# Nanobody mutants against a response regulatory domain

The target is a response regulatory domain-containing protein from an Acidobacteriota bacterium.

Target sequence: MPRVLIVDDQKFVRDALRDLLAAKEPYWELSEAANGHEAVDLVRRTTPEVVVLDIVMDGMGGVAAAYEIQAIAPETKIVFISTHYTVGEASIITHLVGTGAFVQKADTARLLIPTIKRLLEEAGQPA

Starting nanobody, numbered sequentially along the chain: QVQLVESGGGLVQAGDSLRLACAASGITFRNMIFGWFRQAPGKEREYIARITSRGGDTYYADSVKGRYTISRDNAKNTAYLQMNSLKPEDTANYYCAAVNIDYGYGSSSSPGYWGQGTQVTVSS

Predicted structure:
Amino acid sequence: MPRVLIVDDQKFVRDALRDLLAAKEPYWELSEAANGHEAVDLVRRTTPEVVVLDIVMDGMGGVAAAYEIQAIAPETKIVFISTHYTVGEASIITHLVGTGAFVQKADTARLLIPTIKRLLEEAGQPA
Amino acid sequence: QVQLVESGGGLVQAGDSLRLACAASGITFRNMIFGWFRQAPGKEREYIARITSRGGDTYYADSVKGRYTISRDNAKNTAYLQMNSLKPEDTANYYCAAVNIDYGYGSSSSPGYWGQGTQVTVSS
Repeated sequence: MPRVLIVDDQKFVRDALRDLLAAKEPYWELSEAANGHEAVDLVRRTTPEVVVLDIVMDGMGGVAAAYEIQAIAPETKIVFISTHYTVGEASIITHLVGTGAFVQKADTARLLIPTIKRLLEEAGQPA
Repeated sequence: QVQLVESGGGLVQAGDSLRLACAASGITFRNMIFGWFRQAPGKEREYIARITSRGGDTYYADSVKGRYTISRDNAKNTAYLQMNSLKPEDTANYYCAAVNIDYGYGSSSSPGYWGQGTQVTVSS
């Protein structure tokens, strides 16, 4: 049973992502964080298999949070979400910060679940 | 404005060594993760090496592990890629890349940057 942490500083986005995942994957265990510090703290305590992580957040942004997560839970996979980035920027972030993937926020309804399942399969986890 | 400028590429013989440099400007270097990518003709860009902001944690792709060493000099705002025992299949355009760990919302800068590349050609 995969544990998925949803991290975005906008409640509307967290609610939309939770509703999407819960409707299509009712057996996934979902949790939420509203900022980077909260996300790092939750990962330290619970070590989720996947973190869905907004890049642009006030205070500790998603890049800083991902860097800390990779240090404390290197097996945790990260899916970055953002409104806009170039292919080059996405490639830099996913490779240099750690393992994971990138999904545009506008594409989450179509791409988020398949992306999470692919990462879980690469880690040997049941989808 | 953050800029990454690579140097040190050229034409060498198989078995030779080269050292690439990536000079960064426009940001505090200590808060950057640096990496090197390469793109051979007709191939996708390959991620080959990374060094963290404090220089203690490195990654190397299997294709270069044991032959390449990434390092950084924070005082000079420069990352380096030492390439030893070069092979013709190492022929590629080599790109420096960097991520700003402190990137946040409302920043006018990008979380990630590419250099323009430096060509390495290894003849047999």

All structures and binding effects here are computed predictions, not experimental measurements.

## A97M

Q: What is the predicted effect of A97M on binding?

A: Negative, strongly so. In the starting design, our template, CDR3 residue A97 packs against the target's helical I92. The mutant has no reliable pose, suggesting that methionine is too long for this spot.

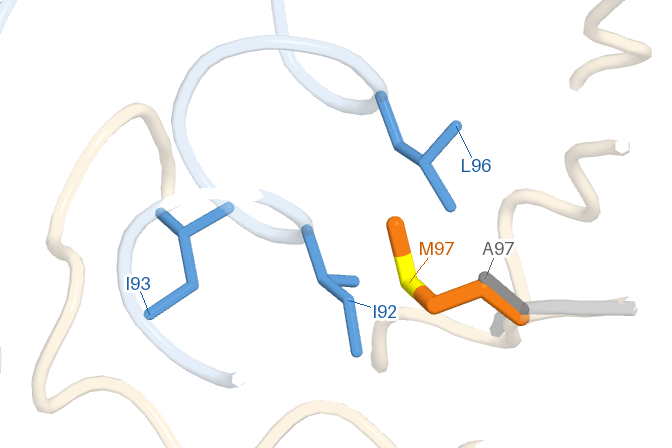
A97M overlaid on the earlier pose near target I92, I93 and L96, with the old side chain gray, the new one orange and target residues blue. Dashes in these pictures mark polar contacts in a single prediction; the text follows the consensus of the predictions, so the two can differ.

## G104R

Q: Is the CDR3 mutant G104R predicted to gain or lose affinity?

A: Neither, so the template stays. Glycine grazes target M57, whereas arginine hydrogen-bonds to the backbone of target G59. Binder V99 gains contact with target I93 while binder Y103 loses target I55, so the changes may cancel.

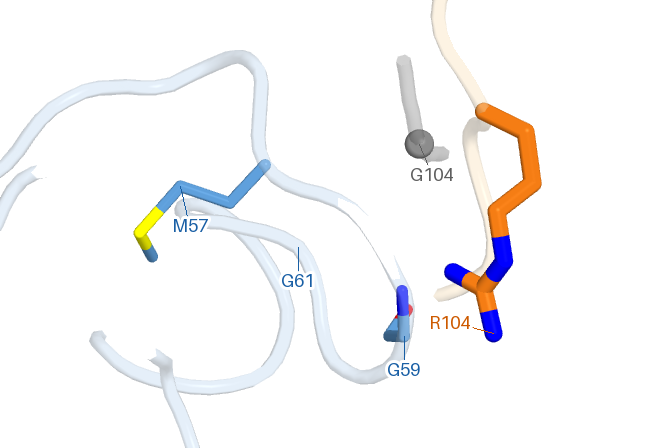
G104R with target M57, G59 and G61.

## V99M and Y103S

Q: How is the V99M/Y103S mutant expected to bind compared with the template?

A: Far more weakly, with no dependable pose. In CDR3, V99 packs against target I92 and L96, while Y103 lies against target I55 and V56 and hydrogen-bonds to Y85. Methionine may crowd the helix and serine may leave a gap, but their effects cannot be separated.

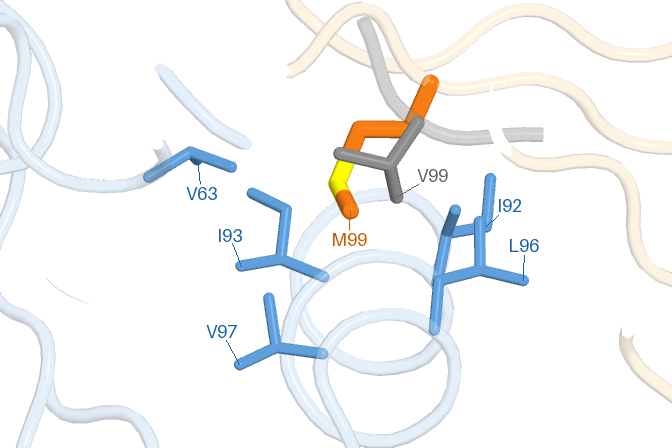
V99M with target V63, I92, I93, L96 and V97.

## G112A

Q: What effect is G112A, in CDR3, predicted to have on binding?

A: Positive, and the mutant becomes the template. Glycine only brushes target E89 and I92. Alanine packs against both and against I93, which binder V99 now also reaches. The added methyl group probably fills a small gap against the helix.

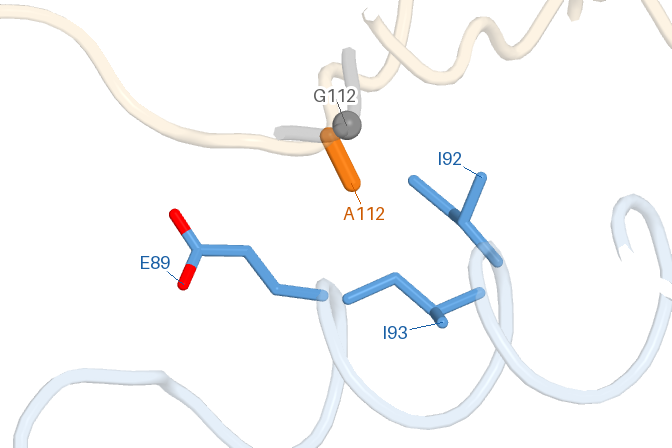
G112A with target E89, I92 and I93.

## A112H

Q: Does A112H gain or lose predicted affinity?

A: It loses a great deal. Alanine's fit against target E89, I92 and I93 gives way to a complex with no clear pose. Room for a methyl group is apparently not room for a ring.

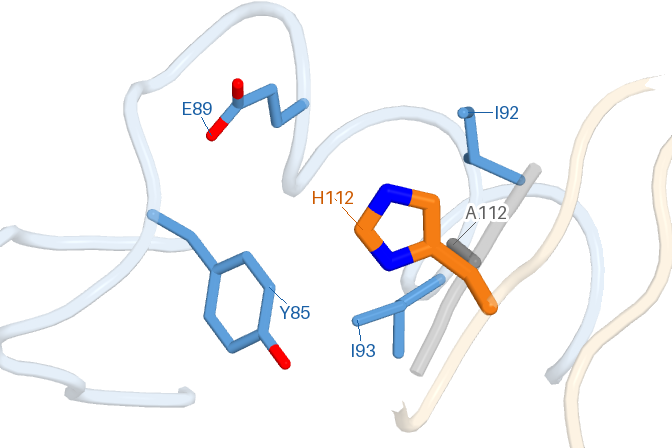
A112H with target Y85, E89, I92 and I93.

## Y113D

Q: How does the modelled binding of Y113D compare with the template's?

A: It is weaker. Both residues at this CDR3 position only skim target I92, though binder A112 loses its packing on target E89. Repulsion between aspartate and this acidic target is possible, but the contacts do not settle the cause.

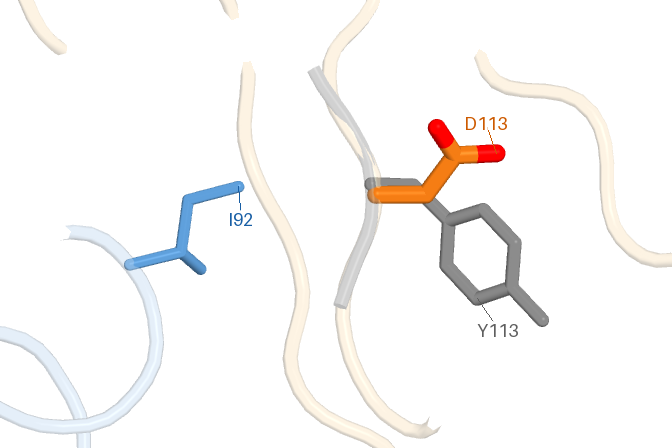
Y113D with target I92.

## P111L

Q: How is P111L expected to affect binding?

A: Negatively. This CDR3 proline rests on target I93, and leucine extends to I55 and V63 as well. However, binder Y103 loses target V56, and binder S110 loses its hydrogen bond to target E89. Proline's rigidity may hold those neighbors in place.

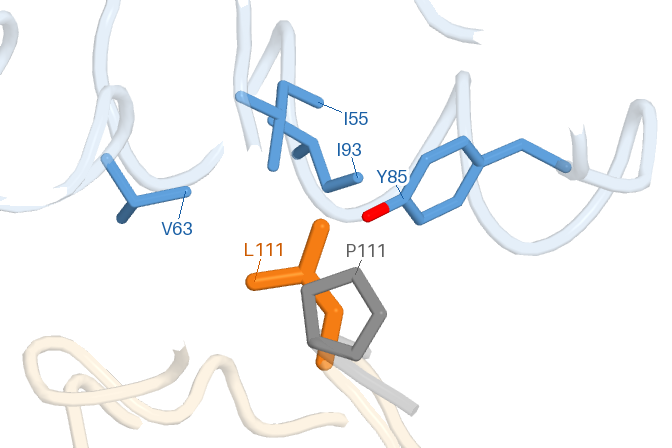
P111L with target I55, V63, Y85 and I93.

## Y103L

Q: Is affinity predicted to rise or fall with Y103L?

A: It falls. Tyrosine packs on target I55 and V56, while leucine merely grazes G59 and G61. Binder S110 and P111 pick up target Y85 and I55, respectively, but lose E89 and I93, and binder I101 loses its backbone hydrogen bond to target A64. The ring seems to help seat CDR3.

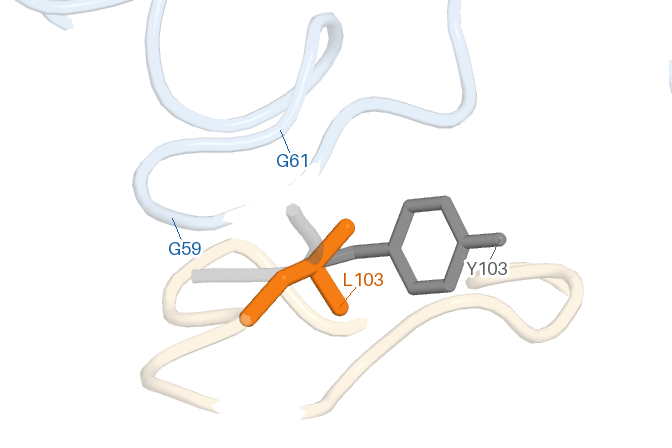
Y103L near target G59 and G61, with the old binder overlaid on the new pose.

## S110D and A112N

Q: How is S110D/A112N expected to bind relative to the template?

A: Much more weakly, without a trustworthy pose. In the template, S110 hydrogen-bonds to target E89, and A112 packs on E89, I92 and I93. Aspartate could repel the glutamate, and asparagine could be too large and polar. Either or both may be responsible.

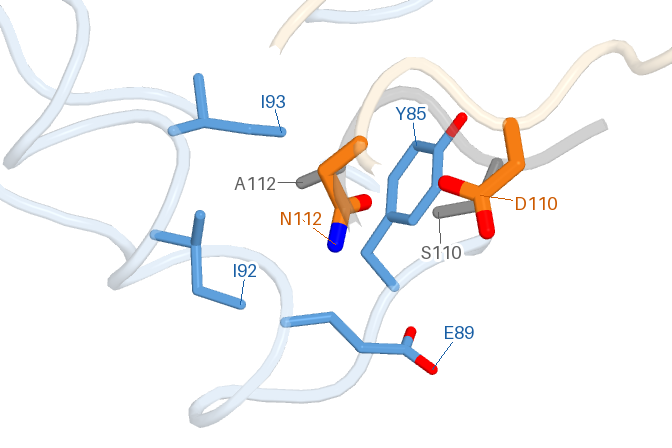
S110D and A112N with target Y85, E89, I92 and I93.

## G35Y and Y105K

Q: What is the predicted effect of G35Y with Y105K?

A: Strongly negative, with no reliable pose. G35 in CDR1 lies just against target L96, while Y105 in CDR3 has no lasting target contact. A tyrosine at 35 plausibly collides with the helix, though neither mutation is tested alone.

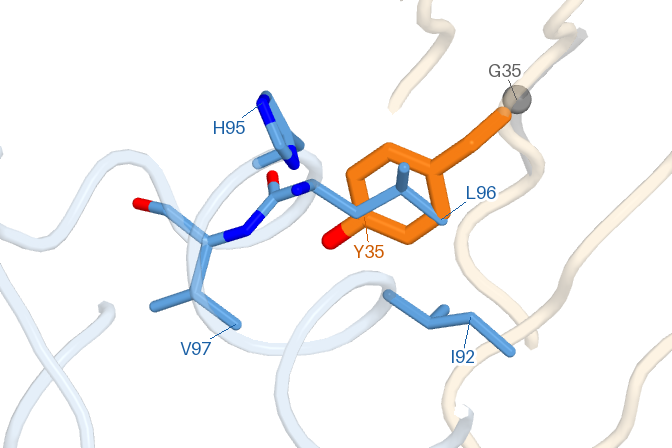
G35Y overlaid on the earlier pose near target I92, H95, L96 and V97.

## Y105R

Q: Does Y105R gain or lose predicted affinity?

A: It gains, and becomes the template. Where tyrosine has no steady partner, arginine forms salt bridges with target D9 and D58. It also packs on target V56, which binder Y103 gives up, and hydrogen-bonds to its backbone. A long, positive side chain appears well matched to these acidic loops.

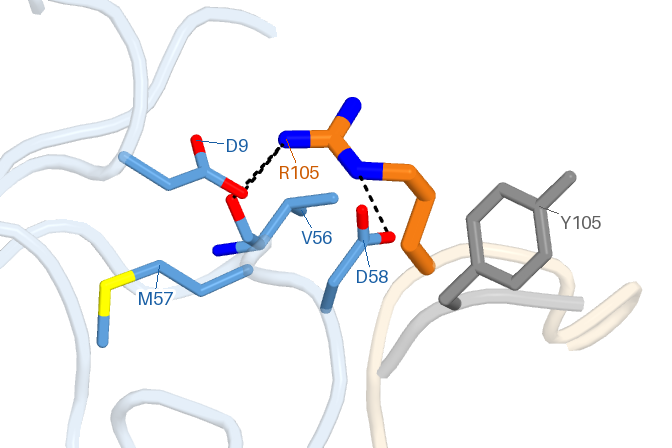
Y105R with target D9, V56, M57 and D58.

## R50V

Q: How is R50V, in CDR2, modelled to bind compared with the template?

A: Far more weakly. Arginine packs on target L96 and hydrogen-bonds to its backbone. Valine keeps the packing alone, which suggests that the hydrogen bond matters greatly.

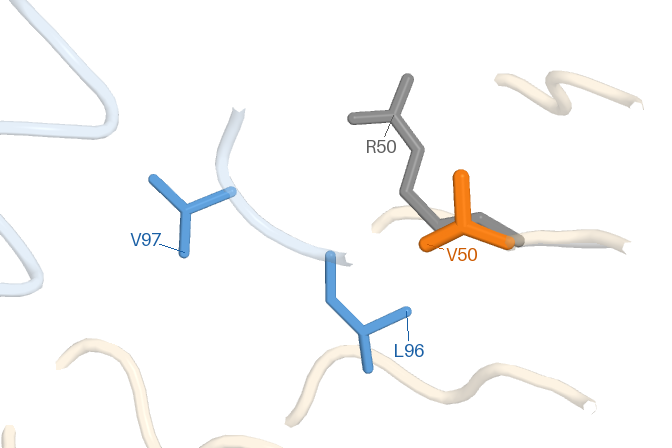
R50V with target L96 and V97.

## R50W

Q: What does R50W do to predicted binding?

A: Weakens it, severely. No dependable pose is found. Tryptophan is large, but its rigid ring probably cannot reproduce arginine's reach to the backbone of target L96.

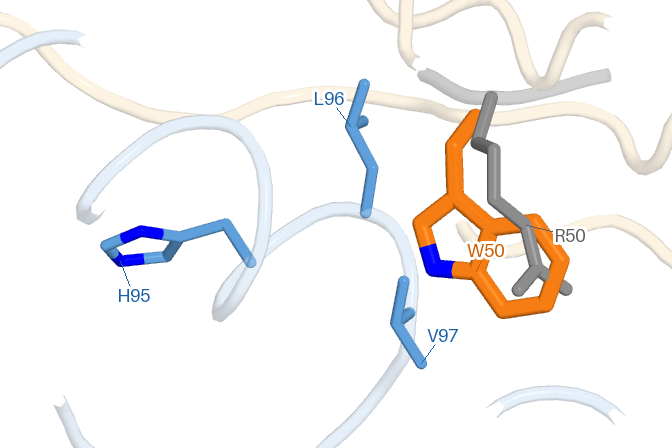
R50W with target H95, L96 and V97.

## I101F

Q: Is the CDR3 mutant I101F expected to gain or lose affinity?

A: Neither, and the template stays. Phenylalanine keeps isoleucine's packing on target A64 and Y67 and adds V63. Binder V99 gains target V97, while binder Y103 regains target V56 and hydrogen-bonds to the I55 backbone. The contacts do not explain why these additions bring no benefit.

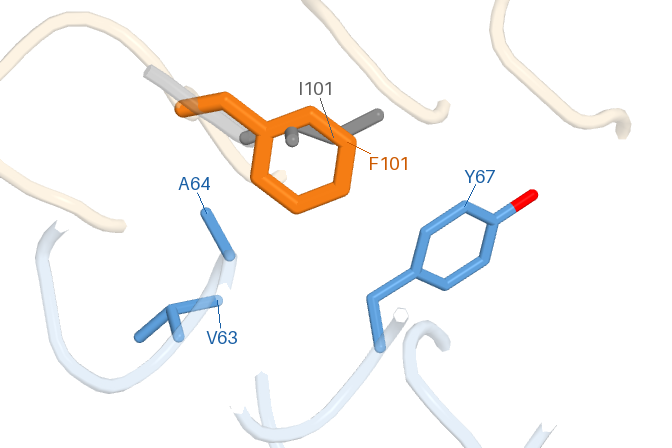
I101F with target V63, A64 and Y67.

## S110K and Y113F

Q: How does predicted binding of S110K/Y113F compare with the template's?

A: It is tighter, and both mutations are kept. Lysine replaces serine's hydrogen bond to target E89 with a salt bridge and packing, while binder A112 loses that contact. Phenylalanine, like tyrosine, only skims target I92. The charge pair is a plausible cause, but neither mutation is isolated.

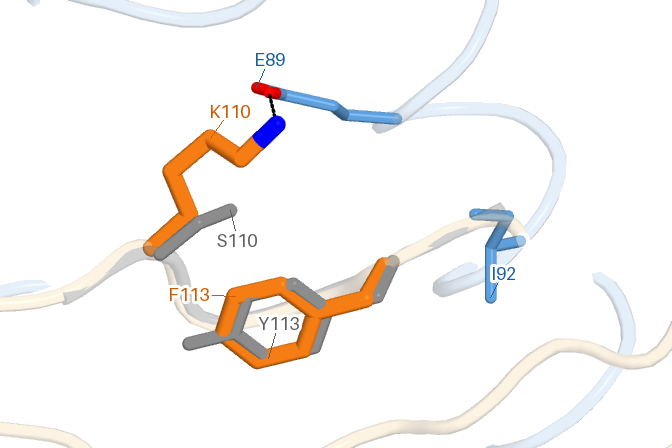
S110K and Y113F with target E89 and I92.

## G104N

Q: What effect on binding is predicted for G104N?

A: A positive one, and it joins the template. Glycine brushes target V56 and M57. Asparagine hydrogen-bonds to the backbone of target G59, and binder R105 gains packing on target M57. G104R makes that bond without benefit in an earlier template, so asparagine's compactness or the new neighbor R105 may make the difference.

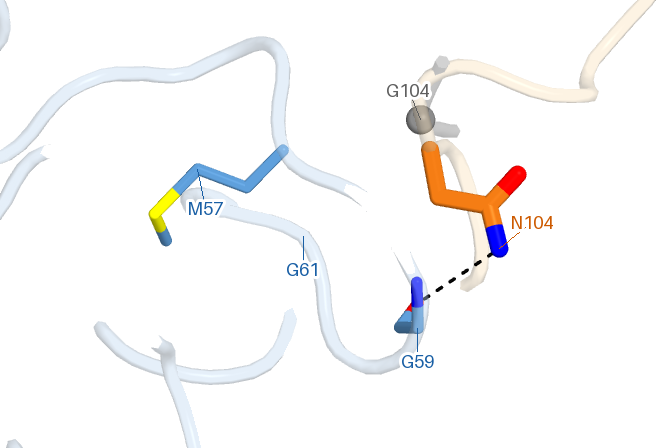
G104N with target M57, G59 and G61.

## R105Y

Q: Does the reversion R105Y gain or lose predicted affinity?

A: It loses affinity. Tyrosine keeps the packing on target V56 and D58 and a backbone hydrogen bond with M57. Gone are the salt bridges to D9 and D58, the hydrogen bond to V56 and the packing on M57. This supports a role for arginine's charged tip.

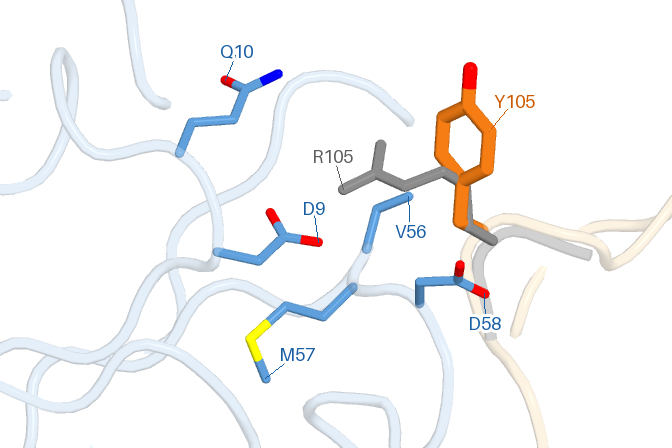
R105Y with target D9, Q10, V56, M57 and D58.

## G55D and N100D

Q: How is G55D/N100D expected to bind relative to the template?

A: About equally, so neither mutation is kept. In CDR2, position 55 goes from no steady contact to grazing target Y67. In CDR3, position 100 only brushes target V63 either way. Both seem peripheral enough to tolerate a negative charge.

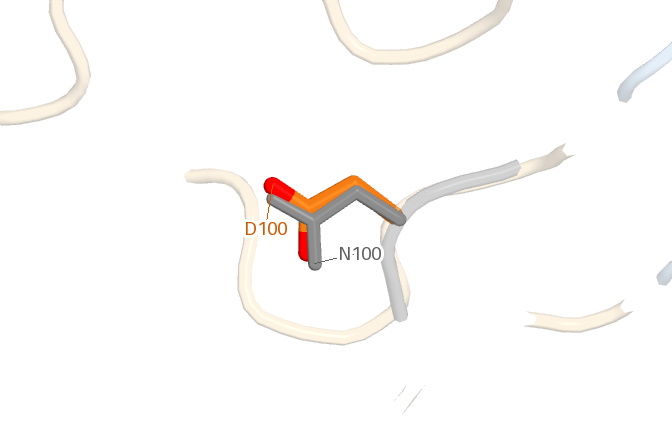
N100D, with no target residue close enough to be drawn.

## The resulting design

The best design carries G104N, Y105R, S110K, G112A and Y113F. It is predicted to bind far better than the starting nanobody, with a confidently modelled interface.

Final sequence: QVQLVESGGGLVQAGDSLRLACAASGITFRNMIFGWFRQAPGKEREYIARITSRGGDTYYADSVKGRYTISRDNAKNTAYLQMNSLKPEDTANYYCAAVNIDYNRGSSSKPAFWGQGTQVTVSS

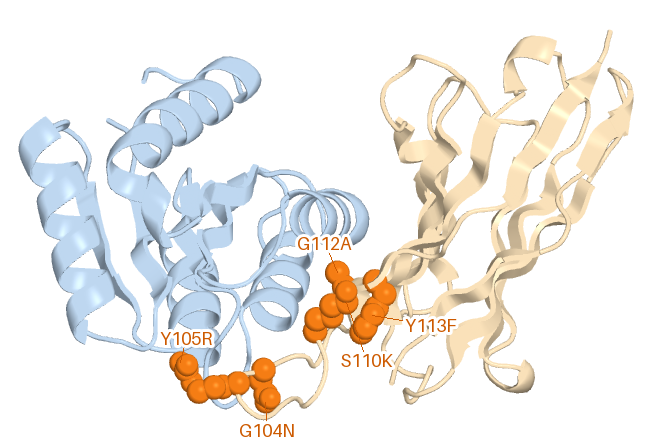
The whole final complex, with the target pale blue, the binder pale orange and side chains that differ from the start as orange spheres.

## What this target wants

The predictions favor close-fitting, nonpolar side chains against the target helix bearing I92, I93, H95 and L96. Binder A97, V99, P111 and A112 supply them, alongside I33 and framework residues F37, Y47 and W114. Binder R50 adds a seemingly crucial hydrogen bond to the target's L96 backbone.

Against target A64 and Y67, binder position 101 accepts isoleucine or phenylalanine. At the target's loops, the predictions favor tyrosine at binder 103, against I55 and Y85, and asparagine at 104, facing G59. They also favor positive charges opposite the target's acids: binder R105 for D9 and D58 and, less certainly, K110 for E89.

They argue against bulk at binder 97 and 112, aspartate at 113, and replacing R50, Y103 or P111. Bulk at 35 and aspartate at 110 are suspect too, though seen only in double mutants. Extra contacts alone do not ensure better predicted binding, especially when neighboring ones are lost.